Researcher: An exposed strand edge offers backbone hydrogen bonds that almost any sequence could make, so how do a binder's side chains come to matter there? The target is a thioesterase from Alphaproteobacteria.

Target sequence: MSEVDLTDRSVYATWTQDIVRYRDLDPNGHVNNGAINQYFEDGRIHLRDERMVGLDENLLRGFAIKKFTATYHAALSYPATVDIGTVVLRIGNSSFVLGQGVFNNDLCIATADVISVFFDSETGKSKALPDPVRNALVSAEVKK

Starting minibinder, 83 residues: DDDDFDDEDFFDDDPNVLGSFLISRERGRDGDKEYTLTLRYRYRRNPDGSLTRIIIITFEGPNIMSSSTMLRLMYRFVMANVQ

Structure prediction before any mutation:
Amino acid sequence: MSEVDLTDRSVYATWTQDIVRYRDLDPNGHVNNGAINQYFEDGRIHLRDERMVGLDENLLRGFAIKKFTATYHAALSYPATVDIGTVVLRIGNSSFVLGQGVFNNDLCIATADVISVFFDSETGKSKALPDPVRNALVSAEVKK
Amino acid sequence: DDDDFDDEDFFDDDPNVLGSFLISRERGRDGDKEYTLTLRYRYRRNPDGSLTRIIIITFEGPNIMSSSTMLRLMYRFVMANVQ
């Protein structure tokens, strides 16, 4: 079984960027972990916007997060930019796992794995990934 | 016998990683949706013998929860528990 190293920039399928804002800093002058979690969200939104273009809006609202685990490897100061990488690690019947990394140049600041579930907005129950969504996720799957 | 993603020791084949320590856990509700937040510290030995502290935060909900709600809960948890 091969492990995917989320601290390696080369594993990621999509990239977006954020500018660190002064308001993102904690009292010690480092970027708050909560702000880093917002950068992770920007990466997930970017994947959706890039790979799921033209899908029905109601379909796109059917995703929710079941589990989010973030690992914060290094502190980041202001001013800075971050690059946010996102990749699909695993695709199940109704769920998928994303891997994410936040980088300042070559330094990995933080990584995350995210379990998302597709659900029926009317019943609130999980349901199978629609083929267009599955195909979009495959297009961003980690290369082995 | 936890979930696949609570098996922190699966990532401990690096001889410089000294383990993972549960620091804080919050079990709460947002409406009728239950969630768990955990804070763990992991320590890595640097080449010079010093230790780097690595922070790990996990959000888990048995109910499906929106990203914005999760981020709000995690932000509050970070502010309350991480030094």

Modeller: All structures and binding outcomes here are computed predictions, and none is an experimental measurement. The binder's third strand, I55 to G61, pairs with the target strand from K66 to Y72. A loop then leads into a binder helix that lies against the target's nonpolar I65 and F68 and its polar N33, N37, E41 and R44. Swaps are always in the binder.

Researcher: The first round is F10D, at a loop residue with no lasting target contact. Gain, loss or no change?

Modeller: No change is predicted, so the start remains the best design so far. D10 only grazes target E3, suggesting that this position adds little to the interface.

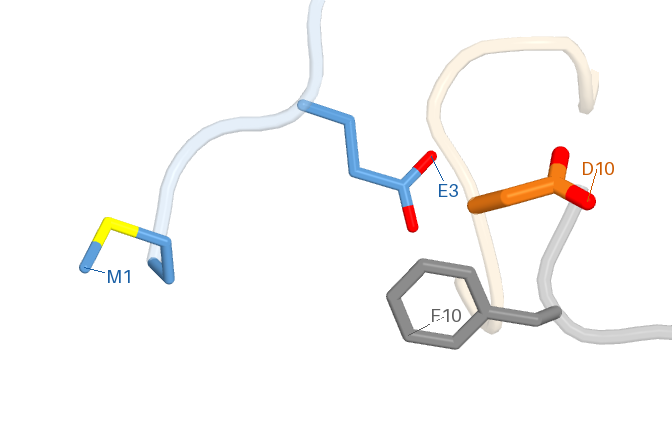
F10D near target M1 and E3, with the old side chain gray, the new one orange and target residues blue. Throughout, dashed lines are the polar contacts of just the one model drawn; the text counts only contacts that most of the models share.

Researcher: Binder I64, in the loop before the helix, rests on target A64, V117 and F119. Is the target predicted to be bound less tightly after I64L?

Modeller: No, about equally tightly, and I64 stays. Leucine keeps target A64 and F119, while binder D3 gains a salt bridge to target K66. The exact shape of isoleucine seems unnecessary.

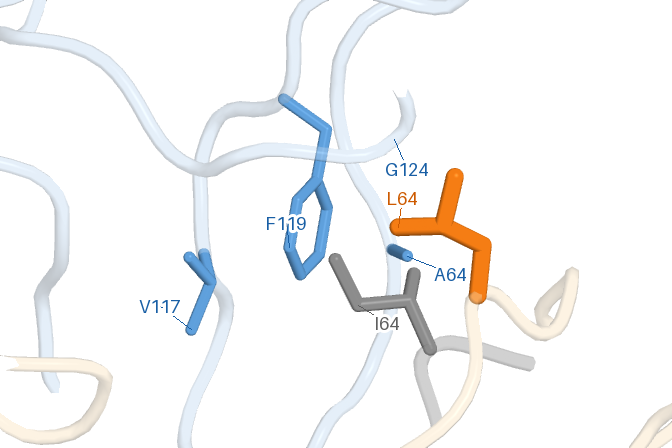
I64L beside target A64, V117, F119 and G124.

Researcher: Rank R44K+F59Q against the start. Binder R44, in the second strand, has no steady partner, and F59 pairs its backbone with target F68.

Modeller: The start is predicted to bind far more strongly. K44 still has no partner, but Q59 hydrogen-bonds to the backbone of target I65 and K66, and binder R53 replaces I55 opposite target Y72. The strand appears to slip out of register, plausibly through F59Q, though the swaps aren't separated.

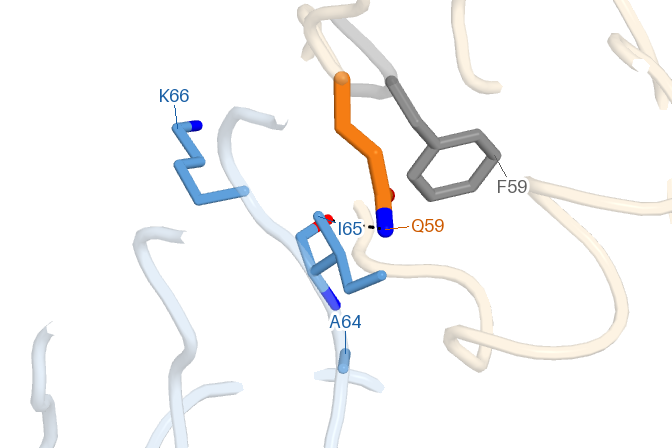
F59Q near target A64, I65 and K66, with the old binder laid onto the new pose.

Researcher: Binder E60, in the pairing strand, lies against target K67. Gain, loss or no change from E60D?

Modeller: A predicted loss. D60 forms a salt bridge with target K66 instead, and the pose shifts. In this design, the shorter acid may reach a lysine only at some cost to the overall fit.

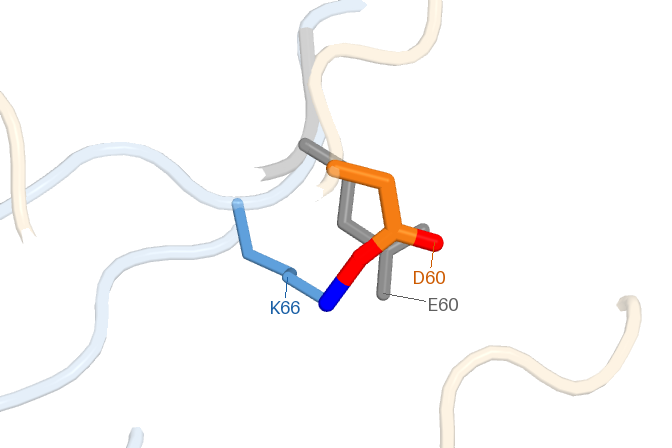
E60D and target K66, with the old binder laid onto the new pose.

Researcher: F59E alone changes the strand residue paired with target F68. Should we expect looser binding?

Modeller: Yes, far looser in the prediction, with no reliable placement of the binder. Glutamate has the same backbone groups, so the side chain evidently matters. Phenylalanine may support the binder's own packing where a charge cannot.

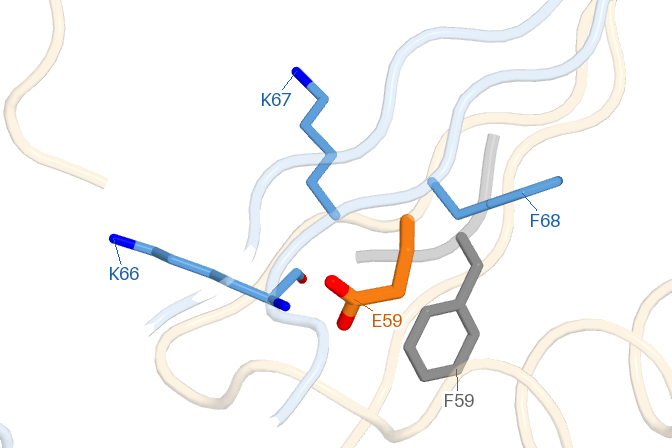
F59E laid onto the earlier pose, near target K66, K67 and F68.

Researcher: How does I56V rank against the start? That strand isoleucine touches target T71.

Modeller: They look equivalent in the prediction, so I56 stays. Valine still touches T71, and as another beta-branched, strand-friendly residue it probably does the same job.

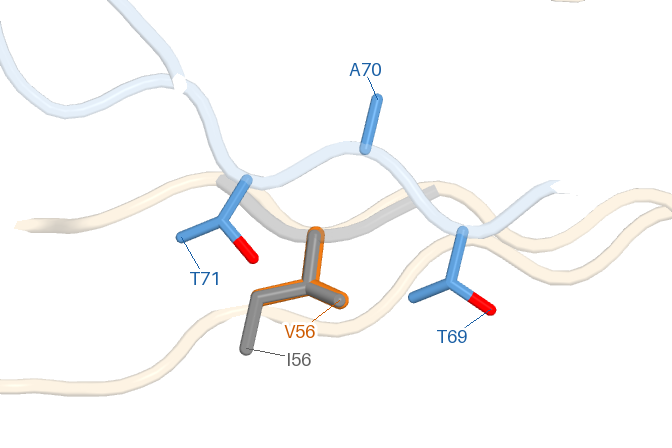
I56V opposite target T69, A70 and T71.

Researcher: Binder F59 pairs with target F68, and helix residue M70 covers target I65 and F68. Gain, loss or no change from F59V+M70D?

Modeller: A large predicted loss, leaving no dependable pose. Aspartate would put a charge against a nonpolar patch, and valine removes an aromatic ring. Either or both could be responsible.

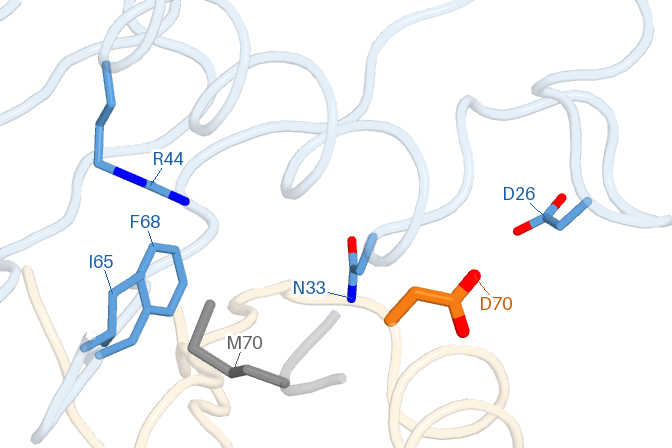
M70D laid onto the earlier pose, with target residues including R44, I65 and F68.

Researcher: Will modelled binding weaken with F11I+I57T+L71E? Loop residue F11 has no steady partner, I57 pairs with target A70 and touches Y72, and helix residue L71 lies on target N37 and E41.

Modeller: Yes, it is predicted to weaken, and the pose shifts. I11 stays free and T57 keeps the old contacts. E71 touches target N37 and forms a salt bridge with R44, but sits close to E41. Repulsion between the acids may outweigh the bridge, although no swap is isolated.

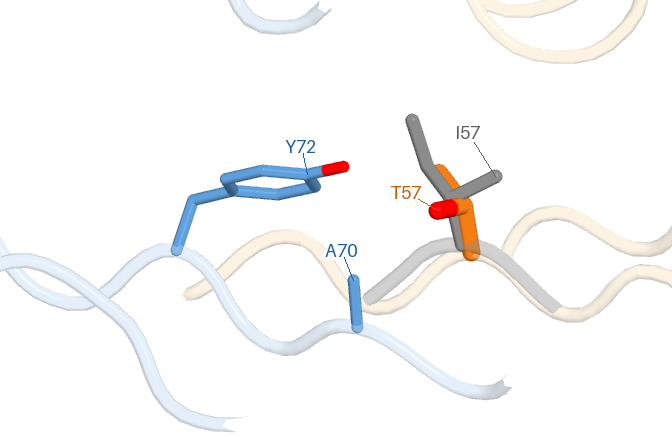
I57T beside target A70 and Y72.

Researcher: Rank V78S against the start. This helix valine leans on target N33.

Modeller: The variant is predicted to bind more strongly and becomes the best design so far. Serine hydrogen-bonds to N33, and a small hydroxyl probably suits that polar amide better than valine's methyl groups do.

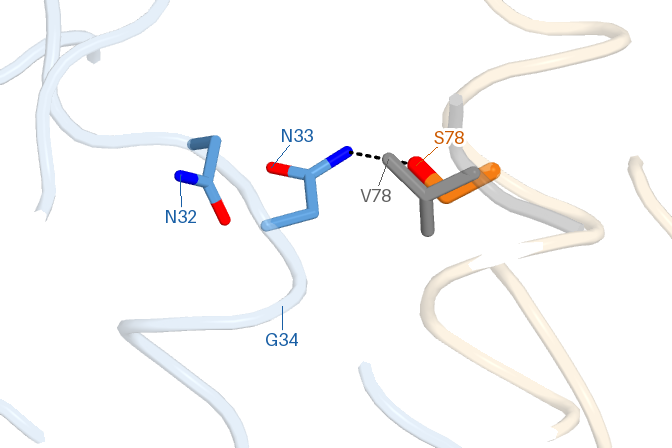
V78S beside target N32, N33 and G34.

Researcher: With S78 carried forward, is I57D+E60R a gain, a loss or no change? I57 meets target A70 and Y72, and E60 touches target K67.

Modeller: A large computed loss, and the binder's position becomes uncertain. Aspartate is a poor strand former and would replace a nonpolar contact with Y72, while arginine would bring positive charge toward the target's lysines. Both are plausible causes.

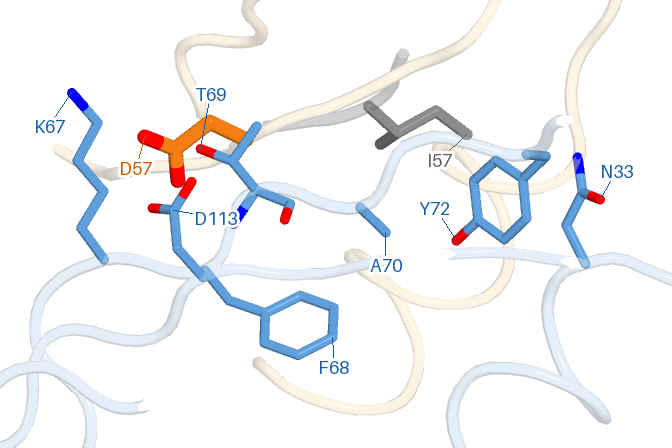
I57D laid onto the earlier pose, with target residues including F68, A70 and Y72.

Researcher: I56R+F59W+E60Q changes the strand residues that meet target T71, F68 and K67, respectively. Is a weaker hold expected?

Modeller: Yes, a far weaker one is predicted, with no trustworthy pose to explain it. Tryptophan may be too bulky at position 59, but its effect can't be separated from the others.

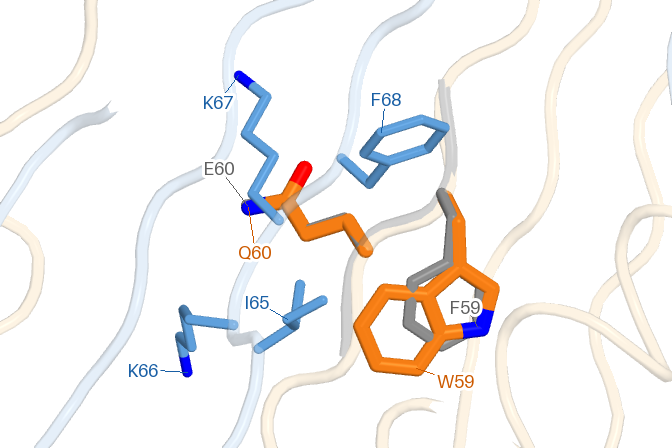
F59W and E60Q near target I65, K66, K67 and F68.

Researcher: The binder's own T69, in the helix, makes no lasting target contact. Which ranks higher, T69E or the best design so far?

Modeller: The variant has stronger predicted binding, and E69 is kept. It has no steady target partner either, and binder E60 loses its contact with target K67. The contacts don't explain this gain.

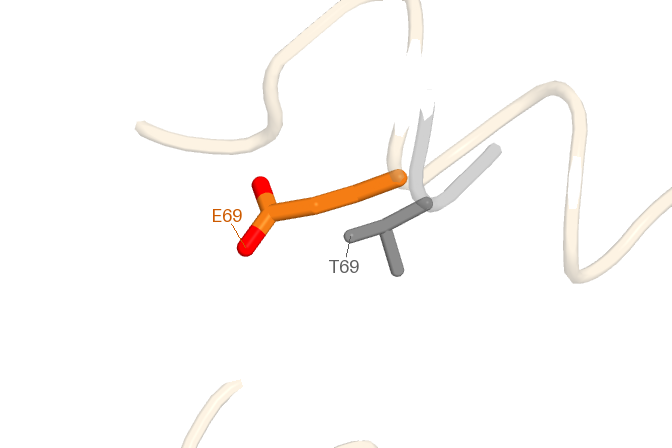
Binder swap T69E, with no target residue close enough to draw.

Researcher: Gain, loss or no change from T58V+L71T+M74A? Strand residue T58 touches target K67 and hydrogen-bonds to target T69. In the helix, L71 lies on target N37, Q38 and E41, and M74 on target F68.

Modeller: A large predicted loss. V58 keeps its neighbours but loses the hydrogen bond, T71 gives up target N37 and bonds to R44, and A74 merely brushes N37. Less cover on target F68 and the missing strand hydroxyl may both contribute.

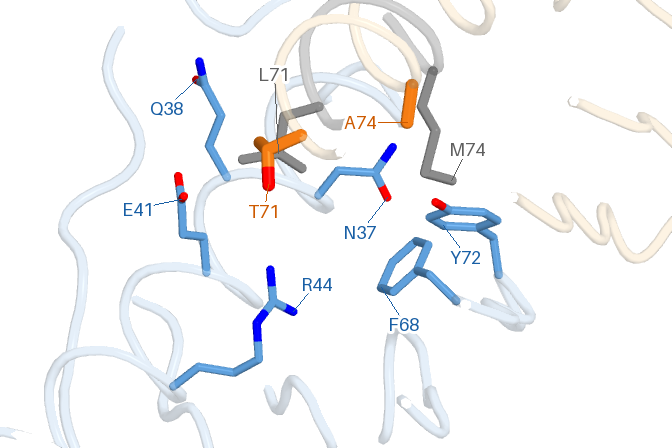
L71T and M74A with target N37, Q38, E41, R44, F68 and Y72.

Researcher: Will the target be held less tightly in the model after F11K+I64G? Both are loop positions, with F11 lacking a partner and I64 now touching target F119 and G124.

Modeller: No, tighter binding is predicted, and both swaps are kept. K11 finds no steady partner, G64 only skims target A64, I65 and K66, and binder E60 regains target K67 with a salt bridge. Glycine's flexibility might let strand and helix settle better, but K11 could also contribute.

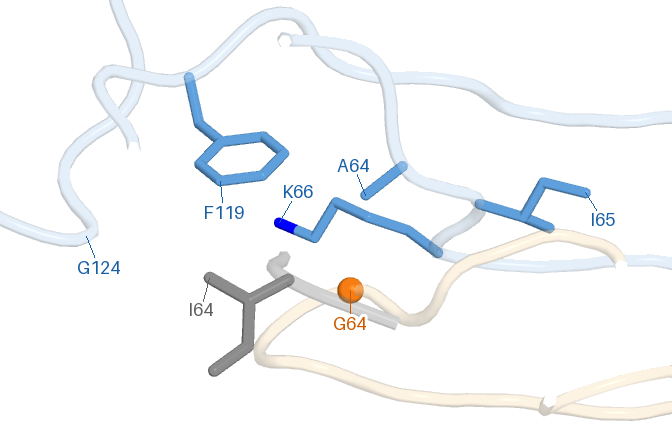
I64G among target A64, I65, K66, F119 and G124.

Researcher: Rank E60D against this design, in which E60 has that salt bridge to target K67.

Modeller: Neither leads in predicted binding, so E60 stays. D60 makes only glancing contact with target K66 and K67, suggesting the bridge is worth little. The same swap hurt earlier, so its cost seems to depend on the surrounding design.

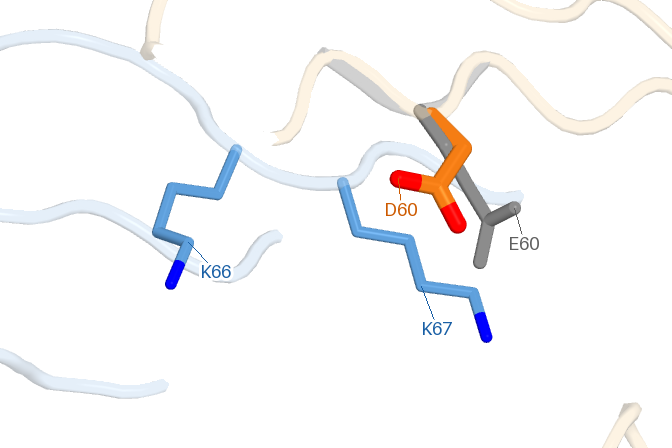
E60D beside target K66 and K67.

Researcher: Gain, loss or no change from F10M+S20P+G61A? Loop residues F10 and S20 have no steady target partners, and G61 pairs its backbone with target K66.

Modeller: A predicted gain, and all three are carried forward. M10 and P20 remain without partners, A61 keeps the pairing, and binder E60 loses its salt bridge. Alanine and proline restrict backbone motion and may steady the binder, but the contacts single out no cause.

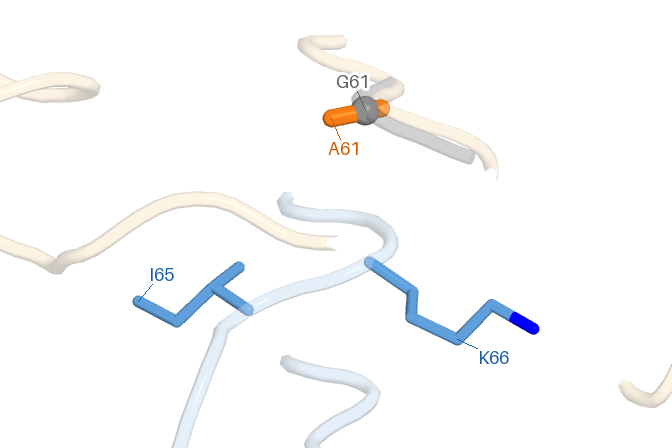
G61A beside target I65 and K66.

Researcher: Is binding expected to loosen with A61I, at that same strand position opposite target K66?

Modeller: Yes, it loosens in the prediction, so A61 stays. Isoleucine keeps the backbone bond and adds packing against target I65 and K66. More contact need not mean a better fit, and this spot probably suits a small side chain.

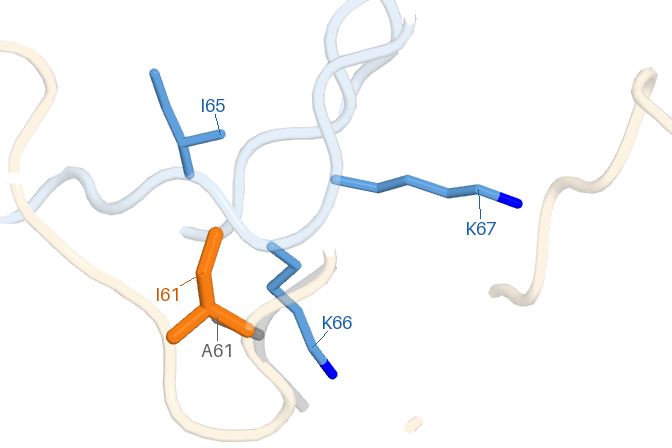
A61I against target I65, K66 and K67.

Researcher: Strand residue I55 pairs with target Y72 and also rests against it. How does I55T rank against the best design so far?

Modeller: Their predicted binding is about equal, and I55 stays. Threonine preserves both interactions, and binder F5 picks up target V97. A beta-branched shape may be enough here, even with a hydroxyl.

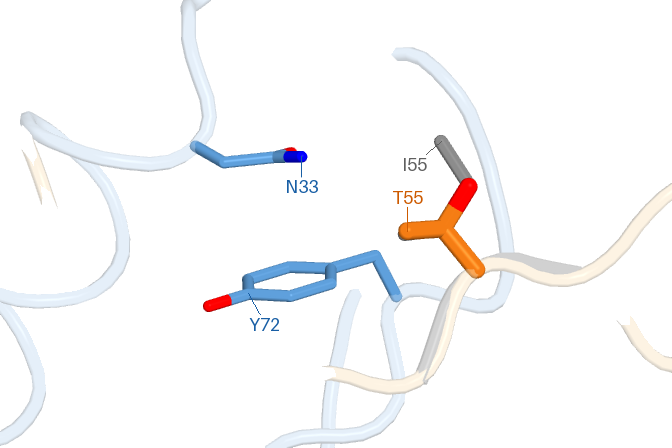
I55T near target N33 and Y72.

Researcher: Which design is best overall?

Modeller: The one carrying F10M+F11K+S20P+G61A+I64G+T69E+V78S. It is predicted to bind far better than the start, with a confidently modelled interface.

Its sequence: DDDDFDDEDMKDDDPNVLGPFLISRERGRDGDKEYTLTLRYRYRRNPDGSLTRIIIITFEAPNGMSSSEMLRLMYRFSMANVQ

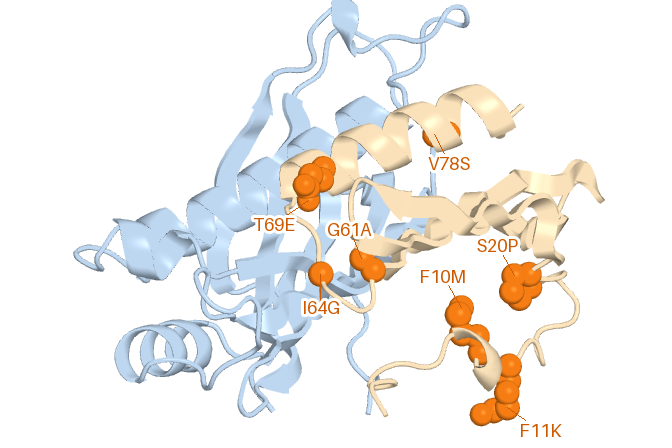
The whole final complex, with the target pale blue, the binder pale orange and side chains that differ from the start as orange spheres.

Researcher: What does this target want from a binder?

Modeller: The predictions favor a strand held in register, with binder positions 55, 57, 59 and 61 pairing with target Y72, A70, F68 and K66, and binder M65 continuing onto target I65. They favor beta-branched residues from 55 to 58, phenylalanine at 59 and a small residue at 61. Glutamate is the safer choice at 60, and 64 needs no large side chain.

On the helix, they favor methionines at 70 and 74 over target F68, serine at 67 bonding to target E41 and R44, and leucine at 71 against target N37 and E41. Serine is preferred to valine at 78, though its bond to target N33 is not among the final design's steady contacts.

They argue against replacing binder F59, since every variant that does so fares far worse, and against bulk at 61. Acids at 57, 70 or 71 and shortened helix side chains at 71 and 74 also look unfavorable, though that evidence comes only from combined swaps.